A nanobody against YajC, edit by edit

An arginine sits on a strand of YajC, a preprotein translocase subunit from Gammaproteobacteria, just past a stretch of valines and glycine that the starting nanobody covers. All structures and binding outcomes here come from computer modelling, with no measurements behind them.

Target: MSERPTKEFLASLIVGQSVRVTRLTGDVVGRVSDIKPRLFKVRIGREVRTFLREDGGAFNAPEKSSKSWLLPLEVNAHG

Starting nanobody: QVQLVETGGGLVQPGGSLKLSCAASGSTFTIIEVGWYRQAPGKQRELVATMFGEGPGISEDSVKGRFTISRDNAKNTVYLQMNSLKPEDTAVYYCNAAISSRRLVLYWGQGTQVTVSS

Backbone model:
């Protein structure tokens, strides 16, 4: 159903890195602001959200079908 | 296929001002987020200011009160107003934009040099 991040991708994340964050209303960009032993903190606009390091899913998501995931953000190779 | 082009860099004395522009051109698209970054010699690229959607700009602590991000939706252009410039602001300044069309893609500009020196 929904796309999931790989463990390799999640292990590669560093503070300052831009990521794609999935949402029902359309994907957005987030920036990793902090990496804790079990969590990522990710800035999305003015808000900071929390994601699990184990699976890249939003911490305390209300429903699985509406859960946000951290995914690779495509960077245009020519620009 | 979107291009970002920065302009407005140059040499300026301490205390001076510059206004950088980042023009986005291409097919129909929606800009989700824009940012200005800078990279001084020997340092990592750092975020300076960002704007999510059409919300207010947010400047990072190192430049708060001096640099302001804004945009002109009619021209698909993002600006960085830089006031009270200091030698420490010397860097190559880059804009980027996360743009949605068929999918979300991050685009970077080529960078523009800003040099603050007596």
């Amino acid at each position: 159903m929904s796309e999931r991040p790989t463990k390799e991708f999640l292990a590669s994340l560093i503070v300052g890195q831009s990521v794609r964050v999935t949402r029902l209303t359309g994907d957005v960009v987030g920036r990793v602001s902090d990496i804790k032993p079990r969590l990522f903190k990710v800035r999305i606009g003015r808000e900071v959200r929390t994601f699990l390091r184990e699976d890249g899913g939003a911490f305390n998501a209300p429903e699985k079908s509406s859960k946000s995931w951290l995914l690779p953000l495509e960077v245009n190779a020519h620009g | 296929q979107v291009q970002l082009v920065e302009t407005g860099g140059g040499l300026v004395q301490p205390g001076g001002s510059l206004k950088l522009s980042c023009a986005a051109s291409g097919s129909t698209f929606t800009i989700i987020e824009v940012g200005w970054y800078r990279q001084a010699p020997g340092k990592q690229r750092e975020l300076v200011a960002t704007m999510f959607g059409e919300g207010p700009g947010i400047s990072e602590d190192s430049v708060k009160g001096r640099f302001t991000i804004s945009r002109d939706n009619a021209k698909n252009t993002v600006y960085l107003q830089m006031n009270s410039l200091k030698p420490e602001d010397t860097a190559v300044y880059y804009c980027n934009a996360a743009i949605s069309s068929r999918r979300l893609v991050l685009y970077w500009g080529q960078g523009t040099q800003v040099t603050v020196s007596s």

Numbering runs sequentially along each chain, without an antibody scheme. That arginine is the target's R31, met by the binder's E33 and Y37, while the binder's CDR3 loop follows the target from L73 to N76. Each variant edits the binder and is compared with the reference, the best design so far.

The first variant changes L to I at position 104 and L to F at position 106, both in CDR3. L104 touches the target around V28 and V29, while L106 lies against its L73 and V75 and forms backbone hydrogen bonds with E74 and N76. The variant is predicted to bind far worse. It has no reliable bound arrangement, so perhaps one or both sites need leucine's shape.

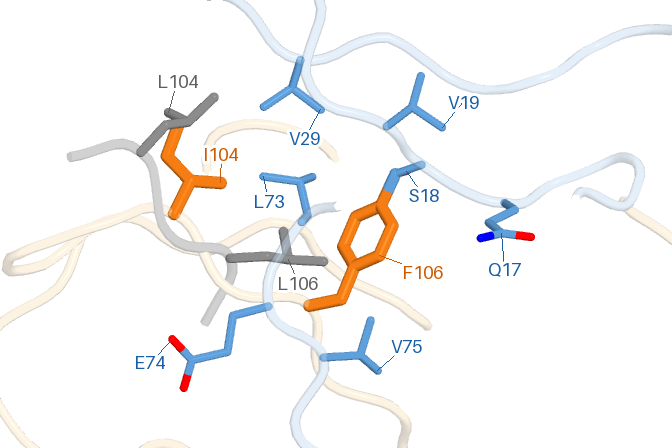
L to I at 104 and L to F at 106 near target V29, L73 and V75, with old side chains gray, new ones orange and the target blue. In every panel, a dashed line is a polar contact in that particular model; the text goes by what most predictions agree on, which may be fewer bonds.

Next come E to M at position 33 in CDR1 and V to I at position 105 in CDR3. E33 touches the target's V29 and forms a salt bridge with R31, and V105 meets its E74 and N76. This pair is predicted to bind far better and becomes the reference. M33 lies across target V29, G30 and R31, I105 keeps valine's partners, and the binder's T50 gains a hydrogen bond to R31. Nonpolar coverage of the strand may be worth more than the salt bridge, though either edit could contribute.

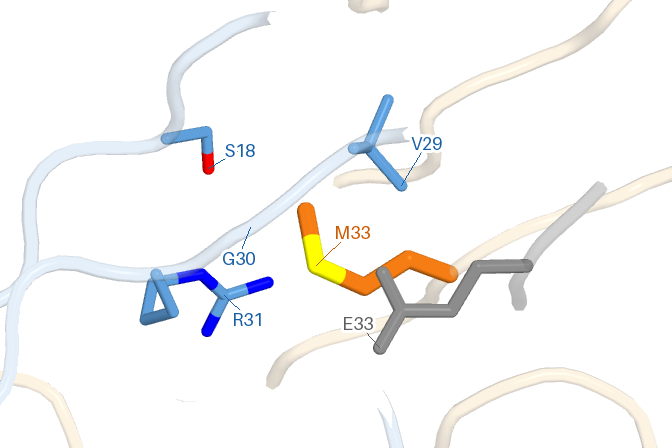
E to M at 33, beside target V29, G30 and R31.

Building on that, a variant changes I to E at position 32 and S to R at position 100. I32 rests against the target's V29, and S100 has no lasting contact. It is predicted to bind better, so both edits carry forward. E32 only grazes V29, but R100 hydrogen bonds to the backbone of target D27, and the binder's M33 now reaches target S18. Arginine's reach plausibly helps, but its effect is not isolated.

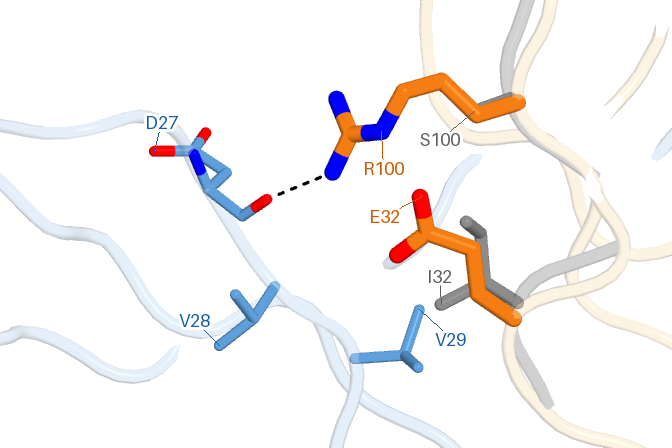
I to E at 32 and S to R at 100, near target D27 and V29.

The following edits are E to K at position 32, which skims the target's V29, and F to W at position 52 in CDR2. F52 covers target V29, G30 and R43 through G45. The result is predicted to bind far worse. K32 remains marginal, while W52 hydrogen bonds to the V29 backbone, gains R31 and loses G30. The binder's M33 loses S18 and G30, suggesting that the larger ring crowds it.

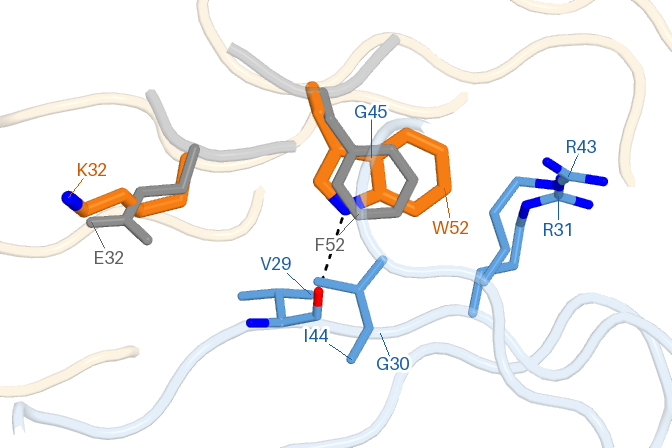
F to W at 52 and E to K at 32, near target V29, R31 and I44.

Another variant makes F to L at position 52, over that same patch, and I to M at position 58, which touches the target's R43. It is predicted to bind far worse. M58 keeps R43, but L52 loses target G30, I44 and G45. Leucine may be too small to span both strands.

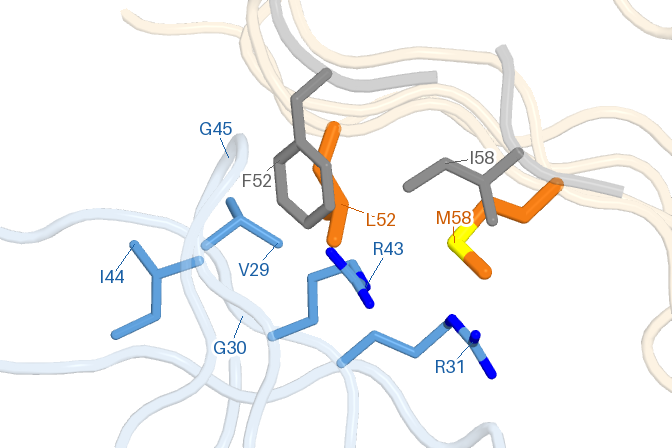
F to L at 52 and I to M at 58, near target V29 and R43.

Now T to H at position 50 joins L to F at position 106. T50 hydrogen bonds to the target's R31, and L106 nestles among its S18, L73 and V75. The model predicts far worse binding and cannot place the binder with confidence. Either ring could be too bulky for its site.

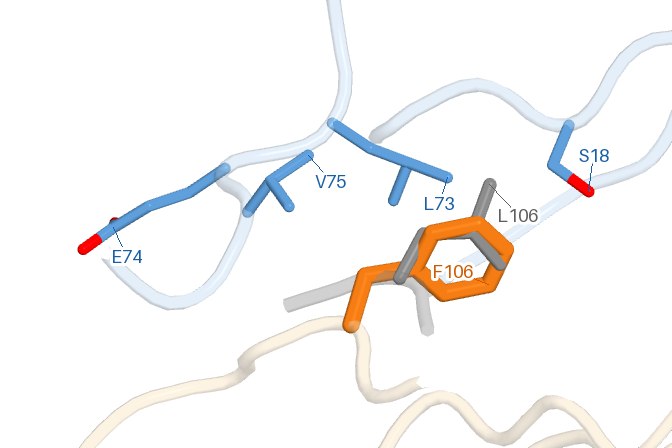
L to F at 106, among target S18, L73 and V75.

F to L at position 52 returns, with L to I at position 106, altering the contacts around target G30 and V75 together. This variant is predicted to bind far worse, and its placement is uncertain. Isoleucine branches close to the backbone, which might disturb CDR3's hydrogen bonds, but the edit at 52 could suffice.

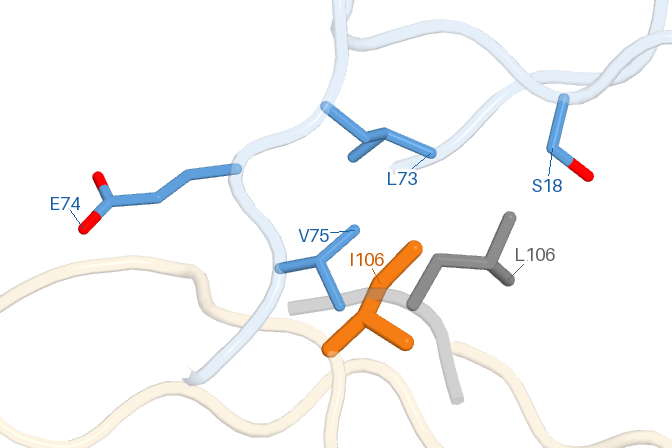
L to I at 106, beside target L73, E74 and V75.

Within CDR2, F to I at position 52 and I to W at position 58 replace residues that both touch the target's R43. Together they are predicted to bind far worse. I52 loses target R43 through G45, and W58 lies against V15, G16 and R31 instead. Leaving the R43 strand uncovered is a likely cost.

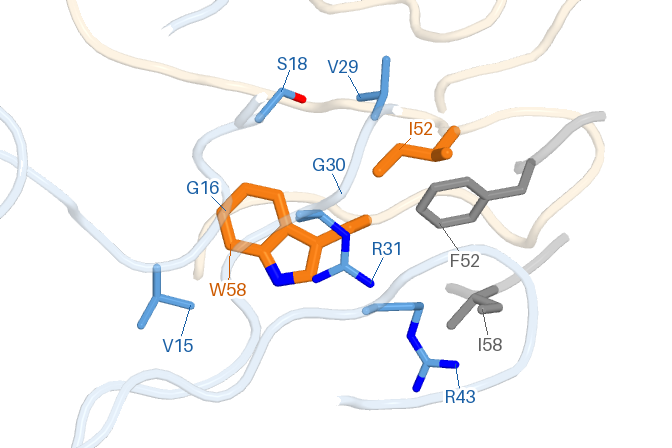
F to I at 52 and I to W at 58, near target G16, R31 and R43.

The next pair is V to Y at position 34, which just brushes the target's R31, and Y to R at position 107, which rests on its N76. The design is predicted to bind far worse. Both new residues keep those partners and the binder's F52 loses target G30, a small change that hardly explains so large a drop.

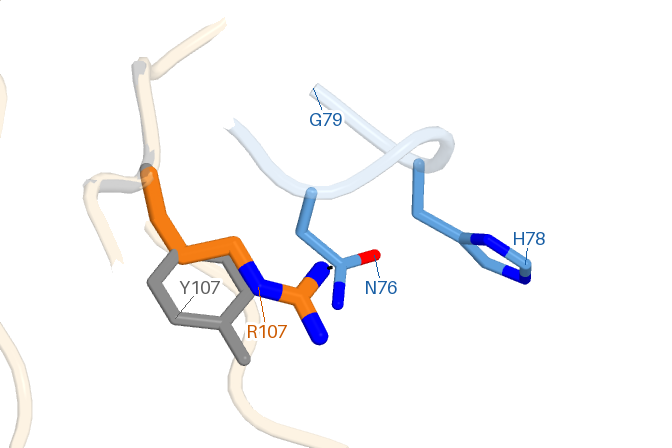
Y to R at 107, beside target N76.

M to E at position 33 and I to V at position 105 restore the starting residues. M33 spans the target's S18 and V29 through R31, and I105 meets its E74 and N76. The reversal is predicted to bind far worse. V105 keeps its partners, while E33 regains the R31 salt bridge but loses S18 and G30, again suggesting that coverage matters more.

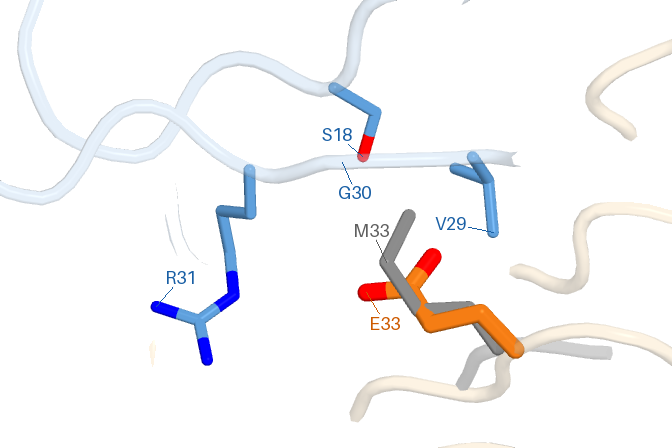
M to E at 33, near target S18, G30 and R31.

F to T at position 52 is then paired with Y to W at position 107, replacing the rings against target G30 and N76 respectively. Binding is predicted to be far worse. W107 still meets N76, but T52 offers only a hydrogen bond to the target's G45 backbone, probably a poor substitute for a broad nonpolar face.

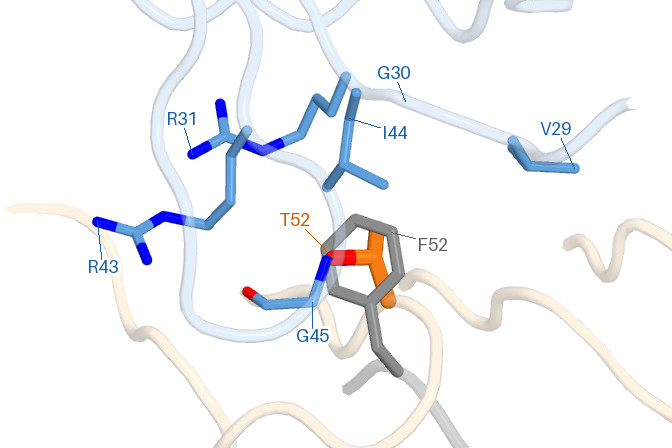
F to T at 52, near target V29 and G45.

Another variant has F to Y at position 52, on the target's G30 patch, and R to Y at position 103, where arginine forms a salt bridge with target E74. It is predicted to bind far worse. Y52 loses G30 and R43, and Y103 finds no stable partner. The added hydroxyl at 52, the lost charge pair, or both may be responsible.

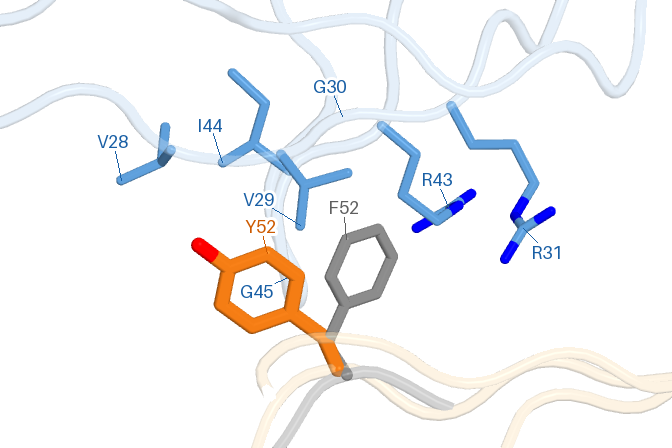
F to Y at 52, near target G30, R43 and I44.

M to E at position 33, which covers the target around G30, now comes with G to A at position 57, which makes no regular contact. This too is predicted to bind far worse. E33 again trades target S18 and G30 for the R31 salt bridge, and A57 stays clear of the target. That points toward position 33, although losing glycine could strain CDR2.

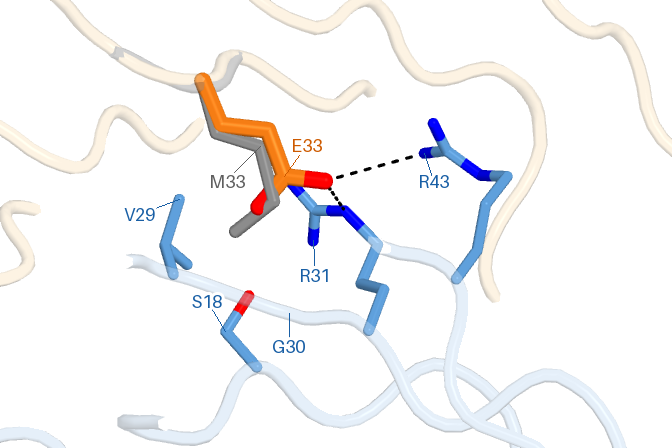
M to E at 33, beside target V29 and R31.

Next are F to K at position 52, against the target's V29 and R43, and R to Y at position 100, which bonds to its D27 backbone. The variant is predicted to bind far worse, with no dependable docked structure. Lysine would bring positive charge near target arginines, and tyrosine may not reproduce the backbone bond.

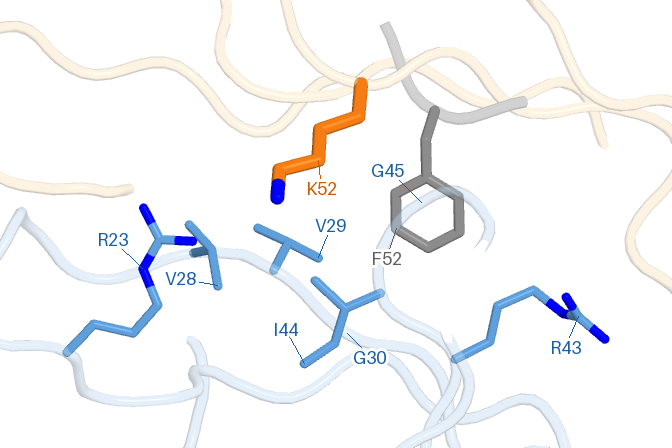
F to K at 52, near target V29 and R43.

In CDR3, L to P at position 104 and L to I at position 106 replace the leucines touching target V28 and V29, and S18, L73 and V75, respectively. The prediction is far worse binding, without a trustworthy complex. Proline restricts the backbone and isoleucine branches beside it, so either might misalign the loop.

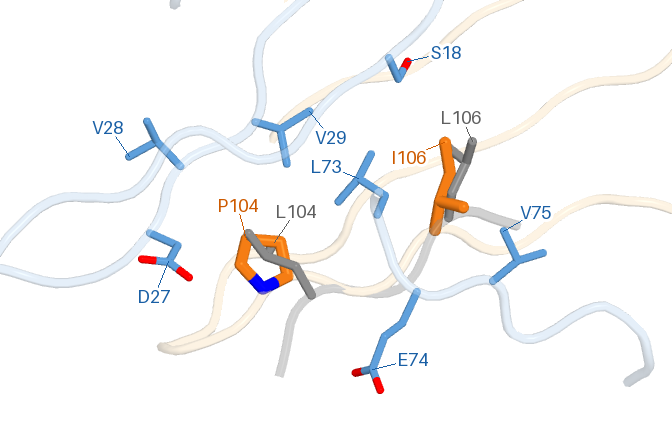
L to P at 104 and L to I at 106, near target V29, L73 and V75.

P to A at position 56, a glancing contact with the target's R46, accompanies I to E at position 105, beside its E74 and N76. This one is predicted to bind worse. A56 drops out of contact, and E105 hydrogen bonds to N76 but no longer touches E74, possibly because the like charges repel.

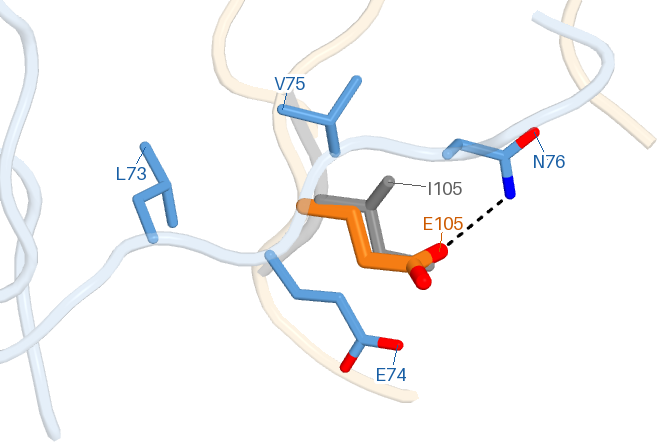
I to E at 105, beside target E74 and N76.

M to E at position 33 and I to E at position 105 change the residues lying against target G30 and E74 respectively. The combination is predicted to bind far worse, and the model settles on no clear binding mode. Two acids in place of nonpolar contacts probably compound each other's costs.

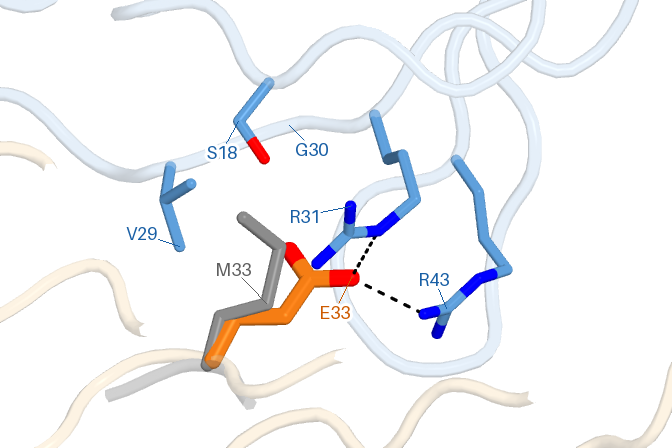
M to E at 33, near target V29, G30 and R31.

The best design overall is the third variant, predicted to bind far better than the start, with a confidently modelled interface. It carries I to E at position 32, E to M at position 33, S to R at position 100 and V to I at position 105.

Final nanobody: QVQLVETGGGLVQPGGSLKLSCAASGSTFTIEMVGWYRQAPGKQRELVATMFGEGPGISEDSVKGRFTISRDNAKNTVYLQMNSLKPEDTAVYYCNAAIRSRRLILYWGQGTQVTVSS

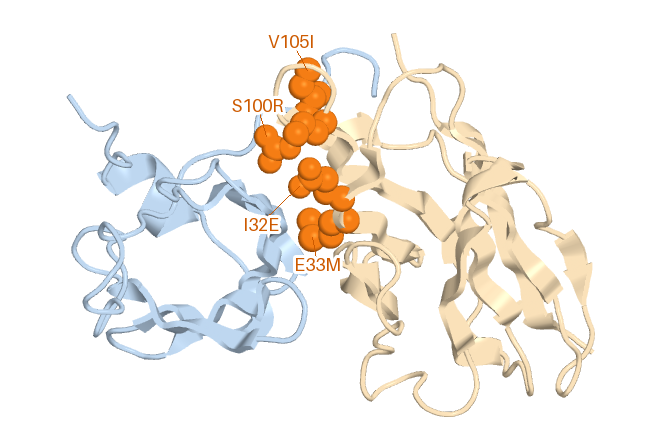
The final complex, with the target pale blue, the binder pale orange and side chains that differ from the start as orange spheres.

The predictions favor a binder that covers the target's V29 to R31 stretch with nonpolar side chains: methionine at 33 and phenylalanine at 52, which also reaches R43 through G45. In the best model, binder Y37 and T50 hydrogen bond to target R31. In CDR3, the favored set is leucine at 104 and 106, isoleucine at 105, and arginines at 100 and 103 for the target's D27 backbone and E74, with the backbone of 106 bonded to E74 and N76.

The predictions argue against glutamate at 33 or 105, against reshaping either CDR3 leucine, and against every replacement tried for F52. Since edits always came in pairs, the recurring patterns are firmer guides than any single result.